Nanobody swaps against a Chitinophaga FHA domain-containing protein

The target was an FHA domain-containing protein from Chitinophaga.

Target sequence: MEKIATPIGIRLTNKVTNRYFELKFFNAAHFGREKMGKSIFNDNSISRNHCMIKLIKDDYWVVDVGSTYGTFVEVDGEDIACTSLVQLQNGGTLKLATIPFLVEYIY

Starting nanobody: QVKLQQSGGGLVQPGGSLRLSCAASESIPPISFLGWYRQAPGNQRELVATILNPSVIYYADSVKGRFTISRDNAKNTVYLQMNNLEPGDTAVYYCNLFTANDDEDPEEYWGQGTQVTVSS

Modelled complex:
């Protein structure tokens, strides 16, 4: 039986600028213009309190926490609004407002 | 500093029900995950259920349809209603609060633990 590894963090890369931010965490993290990773979130369309990412078992899940323009996960070319907890994919795309971020799990 | 005080738990036969309670000593910030984890001997601690608000709730697959998490904001209390209990639900249950306030680093708090035993 193949062992499933638990990630220790997440890397977010702004897909337009290629700037990135890494964060190691084991429960949850709060993201936004004035929050963790603000060096890649310095855009007026991103809210101060934008989203939270929570580790659940072996995957990260994201939820919007009252942003002005929304939080989305791209699945098969379509944006899924994160009005509830939505599972992220290692190698997937997370959008804060319209700004796309590459999501990578850190092991 | 927030203190989480747990109550409930105990010994129950398979198919029975229990309700766990966890009261916070202070008002809980609006952007906070409240949840329940459990740990059986020899196993890693696992997330059972977590709630941010009534529209944002997660349940582990093993408890879906049997357990219900809820919170009473006026009492700063989170509940876990556990129905149709199985021997595999036997564990120590821990209440968890994760809060991410605007102006401070995130904080995490754990309750003291409550034993739940499902045995004939």
């Amino acid at each position: 039986m193949e062992k499933i590894a638990t990630p220790i963090g997440i890397r977010l890369t702004n897909k337009v600028t290629n700037r990135y931010f890494e964060l190691k965490f084991f429960n949850a993290a709060h993201f936004g213009r004035e929050k963790m990773g603000k060096s890649i979130f310095n855009d007026n369309s991103i809210s101060r309190n934008h989203c939270m990412i929570k580790l659940i078992k072996d995957d990260y899940w994201v939820v919007d926490v009252g942003s002005t323009y929304g939080t989305f996960v791209e699945v098969d070319g379509e944006d899924i609004a994160c009005t509830s907890l939505v599972q992220l994919q290692n190698g997937g795309t997370l959008k804060l407002a319209t700004i796309p971020f590459l999501v990578e799990y850190i092991y | 500093q927030v203190k989480l005080q747990q109550s409930g738990g105990g010994l129950v036969q398979p198919g029975g029900s229990l309700r766990l309670s966890c009261a916070a000593s202070e008002s809980i910030p609006p952007i906070s995950f409240l949840g329940w984890y459990r740990q059986a001997p020899g196993n890693q601690r696992e997330l059972v259920a977590t709630i941010l608000n009534p529209s944002v709730i997660y349940y582990a697959d093993s408890v879906k349809g049997r357990f219900t998490i809820s919170r009473d904001n006026a009492k700063n209390t989170v509940y876990l209603q556990m129905n149709n209990l199985e021997p595999g639900d036997t564990a120590v249950y821990y209440c968890n609060l994760f809060t991410a306030n605007d102006d401070e680093d995130p904080e995490e708090y754990w309750g003291q633990g409550t034993q739940v035993t499902v045995s004939s």

All structures and binding changes described here were predicted by computation, and none was measured.

1. The first mutant paired T50Y and Y58H in the nanobody's CDR2, and the predicted result was a large loss of binding relative to the starting baseline. T50 had rested against target K54, and Y58 against target I56. The mutant could not be placed reliably on the target, so there were no new contacts to interpret, and neither swap could be singled out.

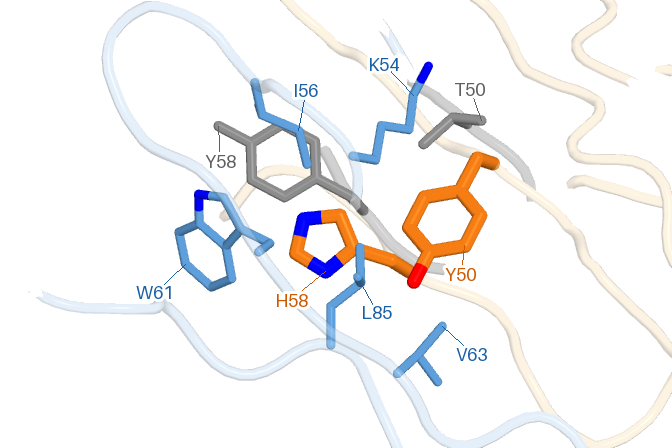
T50Y and Y58H, with old side chains in gray, new ones in orange, and target K54, I56, W61, V63 and L85 in blue. The close-ups each come from a single predicted structure, whose polar contacts are dashed; a bond that most other predictions lack is treated as absent in the text.

2. Mutant I31E, in CDR1, showed a loss in computed affinity. The isoleucine had packed against target H30, N49, M52 and V65. Glutamate kept the V65 contact and formed hydrogen bonds to H30 and N49, but gave up M52. The new bonds probably did not repay the cost of partly burying a charge in place of a hydrophobic side chain.

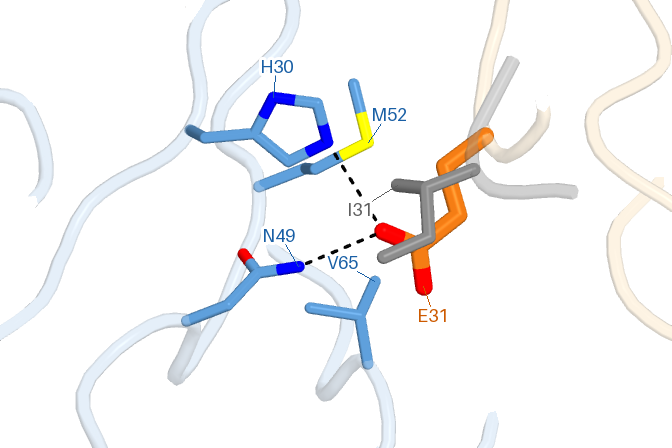
I31E beside target H30, N49, M52 and V65.

3. The CDR3 mutant F98L, set against the baseline, was predicted to be a much weaker binder. Phenylalanine had lain against target N27, A28 and M52, whereas leucine reached only N27 and A28. Hydrophobic character alone seemed insufficient here without the reach and flat face of the ring.

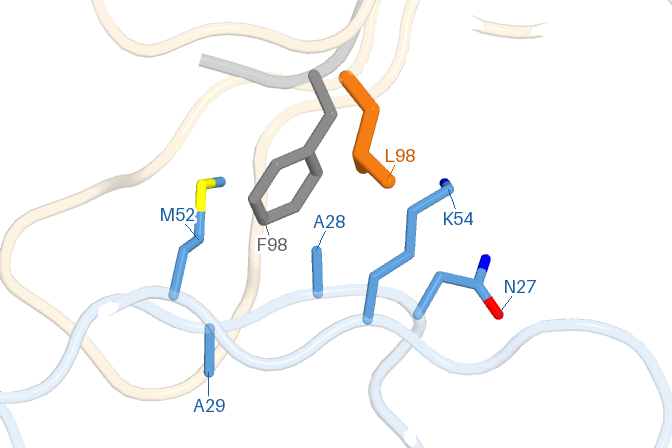
F98L with target N27, A28, A29, M52 and K54.

4. With S55D and Y58Q applied in CDR2, binding was expected to be greatly reduced. S55 had only grazed target S84, while Y58 had leaned on target I56. No dependable bound arrangement emerged for the mutant. Taking an aromatic ring off a hydrophobic residue was a plausible cause, but the added negative charge could also have mattered.

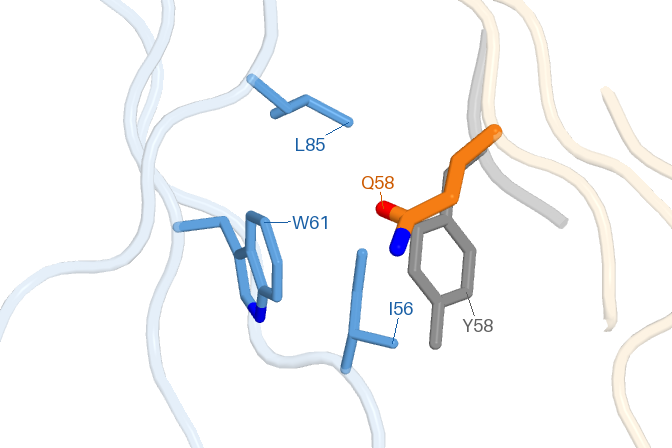
Y58Q near target I56, W61 and L85.

5. Binding was examined for T50Q in CDR2, and the prediction was a large loss relative to the baseline. Threonine had packed against target K54, and with glutamine the position of the whole nanobody became uncertain. The site may have favored a short, branched side chain over a longer, flexible one.

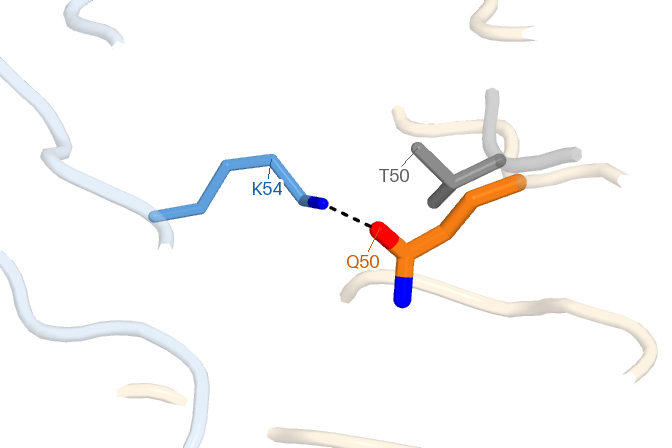
T50Q next to target K54.

6. Mutant F33E/V56Y, spanning CDR1 and CDR2, showed a steep drop in predicted affinity. F33 had contacted target M52, K54 and L85, and nanobody V56 had contacted target V63 and L85. The new complex was too uncertain to interpret. Either a charge or extra bulk could have disturbed this largely hydrophobic patch, even with a lysine nearby as a possible partner for the glutamate.

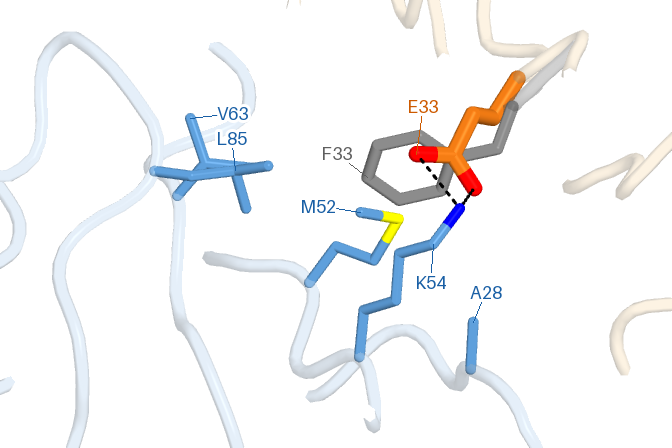
F33E among target A28, M52, K54, V63 and L85.

7. The single mutant T50Y was modelled as a far weaker binder than the baseline. The threonine's contact with target K54 gave way to a complex with no trustworthy geometry, so this swap was damaging even without Y58H. Together with T50Q, it suggested that there was little spare room at nanobody position 50.

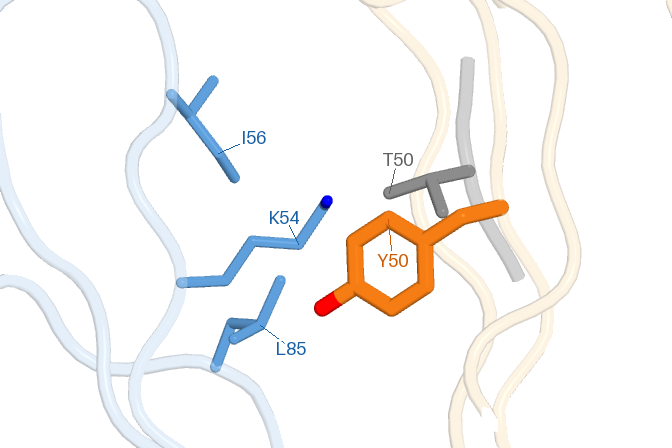
T50Y with target K54, I56 and L85.

8. With T50I and S55E applied in CDR2, predicted binding fell sharply. Isoleucine packed against target I56 instead of K54, while glutamate, like the serine before it, only brushed target S84. The shift away from K54 was consistent with a specific need for threonine, although an effect of the acidic swap could not be excluded.

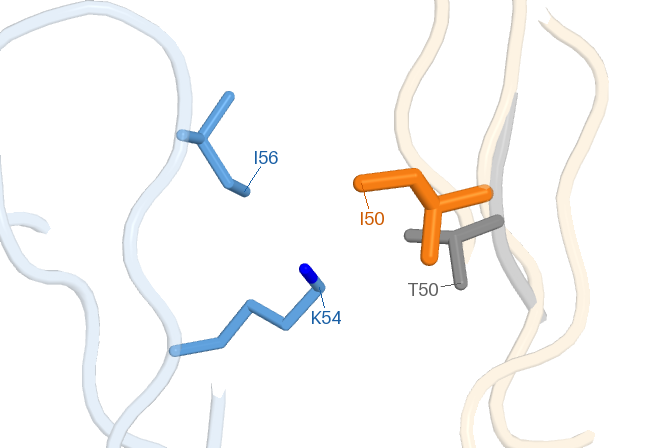
T50I beside target K54 and I56.

9. For I31M in CDR1 with E108Y in CDR3, the computed result was a loss of binding relative to the baseline. Methionine retained target H30, M52 and V65 but not N49. Tyrosine lay against target F26, giving up the glutamate's packing and hydrogen bond with target N27. Elsewhere, nanobody L52 gained contact with target M52 and nanobody F98 with target F26, but nanobody D102 lost its salt bridge to target K35. The lost polar interactions may have outweighed the added packing.

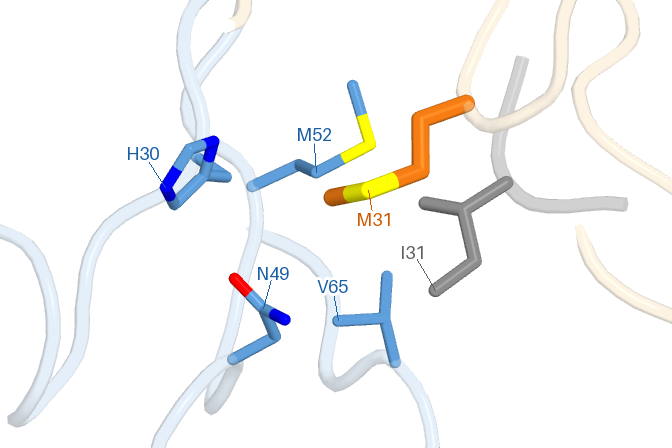
I31M with target H30, N49, M52 and V65.

10. Mutant I31L/N101V, in CDR1 and CDR3, showed a gain in predicted affinity. Leucine kept the isoleucine's contacts with target H30, M52 and V65, though not N49. N101 had skimmed target K35, and valine made no persistent contact. These contacts did not explain the gain, and neither swap was tested alone. Both were carried forward as the new baseline.

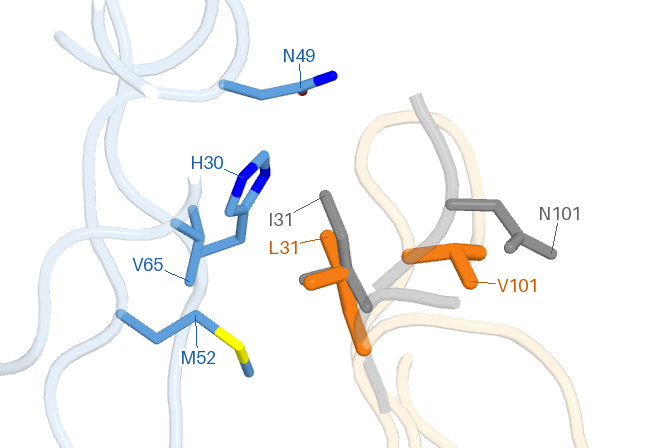
I31L and N101V, shown with target H30, N49, M52 and V65.

11. The CDR3 mutant F98S/D102K, set against this baseline, was predicted to be a weaker binder. F98 had covered target F26, N27 and A28, of which serine kept only N27. D102 had no stable partner in this baseline, and lysine merely grazed target M36. Loss of the ring seemed the likelier cause, but the charge reversal was not isolated.

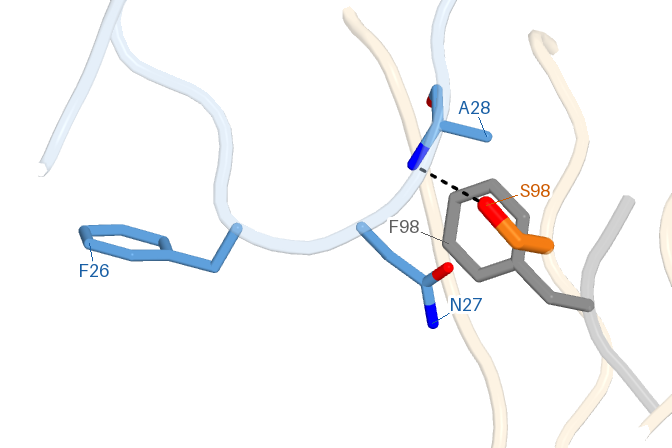
F98S near target F26, N27 and A28.

12. With L31W in CDR1 and E108H in CDR3, modelled binding was greatly reduced. Tryptophan met the same target residues as leucine: H30, M52 and V65. Histidine lost the glutamate's contact with target F26 and its hydrogen bond to target N27. Nanobody Y37 gained a hydrogen bond to N27, while nanobody Y58 came away from target W61. Crowding by the tryptophan, loss of the glutamate, or both could have been responsible.

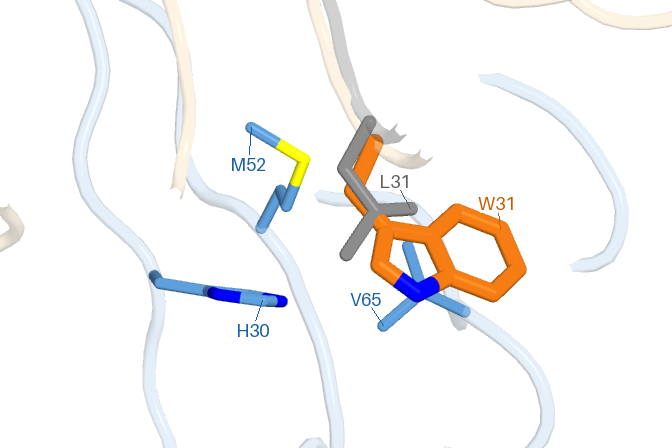
L31W beside target H30, M52 and V65.

13. Binding was examined for F98G in CDR3, and the prediction was a loss relative to the baseline. Packing across target F26, N27 and A28 shrank to a faint touch on N27. A new hydrogen bond from nanobody N96 to target N27 apparently did not compensate, which again pointed to the value of the phenyl ring.

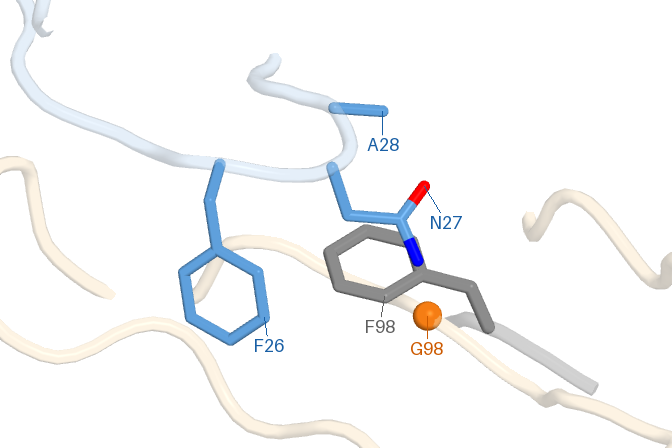
F98G with target F26, N27 and A28.

14. Mutant V56N, in CDR2, showed a large loss in computed affinity. Valine had sat against target V63 and L85, whereas asparagine contacted target S84 and formed a hydrogen bond to the L85 backbone. Nanobody Y37 and the V101 backbone gained hydrogen bonds to target N27 and K35, respectively, but nanobody Y58 lost target W61. As with I31E, hydrogen bonds seemed a poor trade for hydrophobic packing.

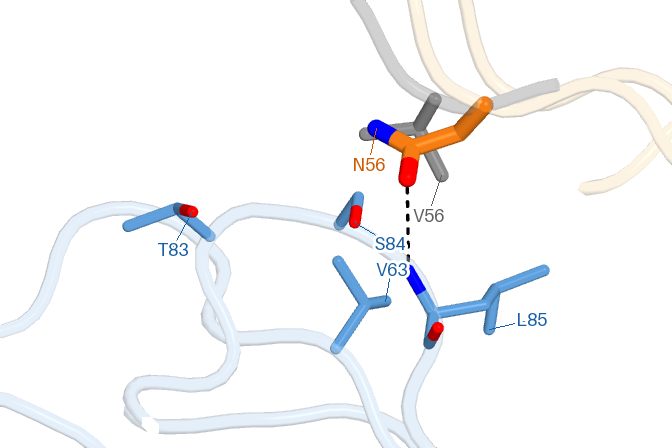
V56N among target V63, T83, S84 and L85.

15. The CDR2 mutant S55K was predicted to bind about as well as the baseline. S55 had made a backbone hydrogen bond to target S84, while lysine only brushed target T83 and S84. That bond seemed to contribute little, and the long side chain probably found room in the solvent. The swap was not kept.

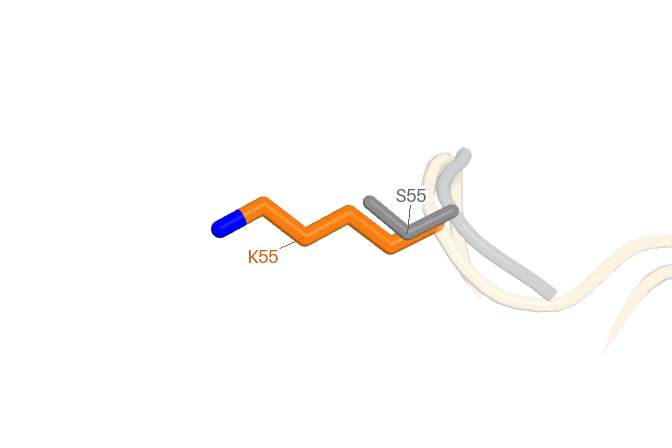
S55K, with no target residue close enough to be drawn.

16. With S55Q in CDR2 and F98H in CDR3, binding was expected to be reduced. Glutamine lost the backbone hydrogen bond and lightly touched target T83 and S84, much as the tolerated lysine had. Histidine kept target N27 and A28 and added a hydrogen bond to the A28 backbone, but lost target F26. The smaller, more polar ring was therefore the likelier cause, though it was not tested alone.

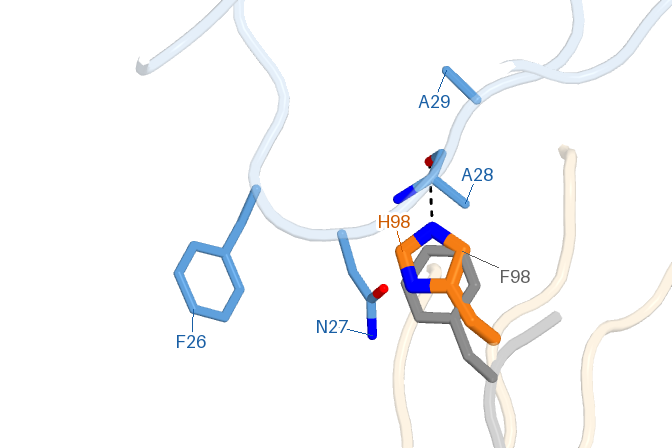
F98H near target F26, N27, A28 and A29.

17. For A100G in CDR3, the predicted result was a gain in binding over the baseline. Alanine had made only glancing contact with target A28, A29, H30 and M52, and glycine still grazed the first three. The backbone of nanobody T99 gained a hydrogen bond to target H30, while nanobody V101 formed a backbone-to-backbone hydrogen bond with target A28 and packed against A29. Nanobody L31 lost its contact with H30. Glycine's flexibility and small size may have let the loop settle along this target strand. The swap joined the baseline.

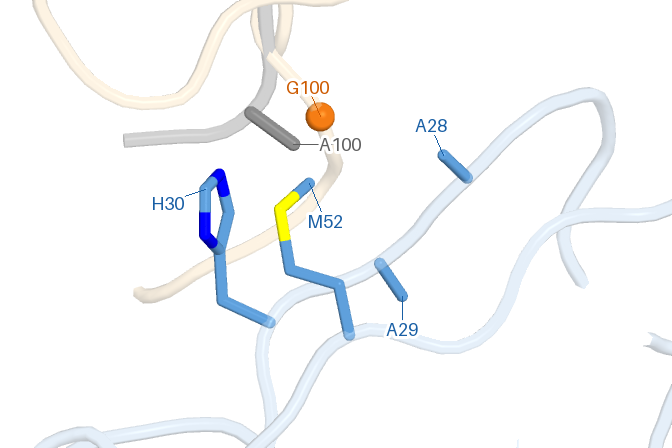
A100G with target A28, A29, H30 and M52.

18. Mutant L52I/S55M, in CDR2, showed a large loss in predicted affinity. Isoleucine touched target M52 as leucine had, and methionine, like serine in this baseline, only skimmed target T83 and S84. The local contacts did not explain the drop. In CDR3, nanobody D103 lost its salt bridge to target K38, possibly reflecting a wider shift that could not be assigned to either swap.

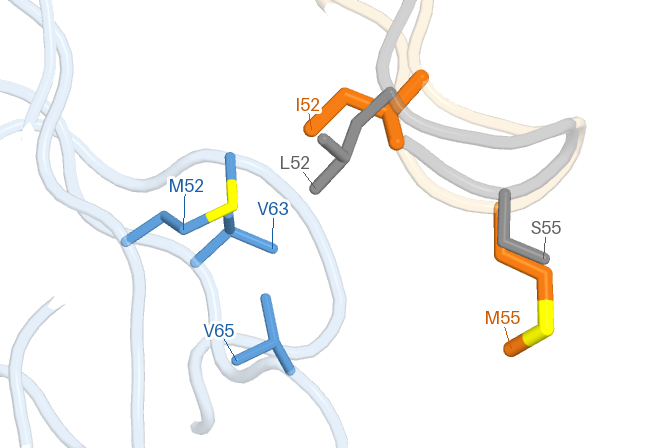
L52I and S55M, shown with target M52, V63 and V65.

The best design overall was mutant 17, carrying I31L, N101V and A100G. It was predicted to bind far better than the starting nanobody, and its interface was modelled with confidence.

Final nanobody: QVKLQQSGGGLVQPGGSLRLSCAASESIPPLSFLGWYRQAPGNQRELVATILNPSVIYYADSVKGRFTISRDNAKNTVYLQMNNLEPGDTAVYYCNLFTGVDDEDPEEYWGQGTQVTVSS

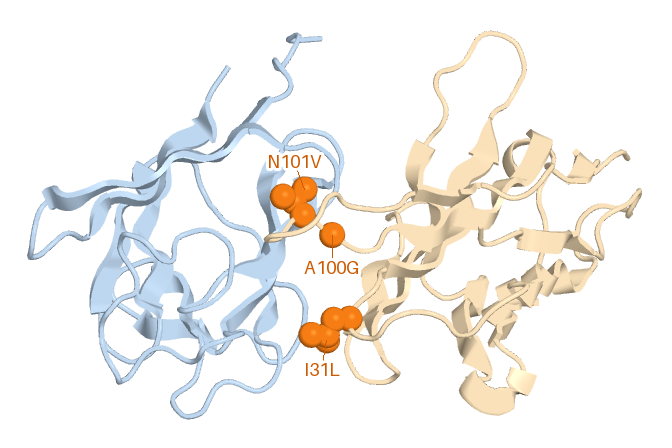
The whole final complex, with the target in pale blue, the nanobody in pale orange, and side chains that differ from the start as orange spheres.

The predictions favored a binder that covered the target's hydrophobic strand residues with closely fitting side chains. Aromatic F33 lay against target A28, M52, K54 and L85, and Y58 against target I56 and W61, though neither was swapped alone. Aliphatic L31, L47 and L52 met target V65, I56 and M52, respectively. Single swaps gave the clearest support to a compact threonine at nanobody position 50 beside target K54, a nonpolar valine at 56 against target V63 and L85, and phenylalanine at 98 across target F26, N27 and A28.

They also favored glycine at nanobody position 100, with the flanking T99 and V101 backbones hydrogen-bonded to the target strand at A28 and H30. Acidic D102 and D103 completed that loop's interface through salt bridges to target K35 and K38. On the nanobody, the predictions argued against enlarging T50, replacing the F98 ring, or trading hydrophobic packing at 31 or 56 for hydrogen bonds. Double mutants gave weaker grounds for avoiding a very bulky residue at 31 or the removal of E108.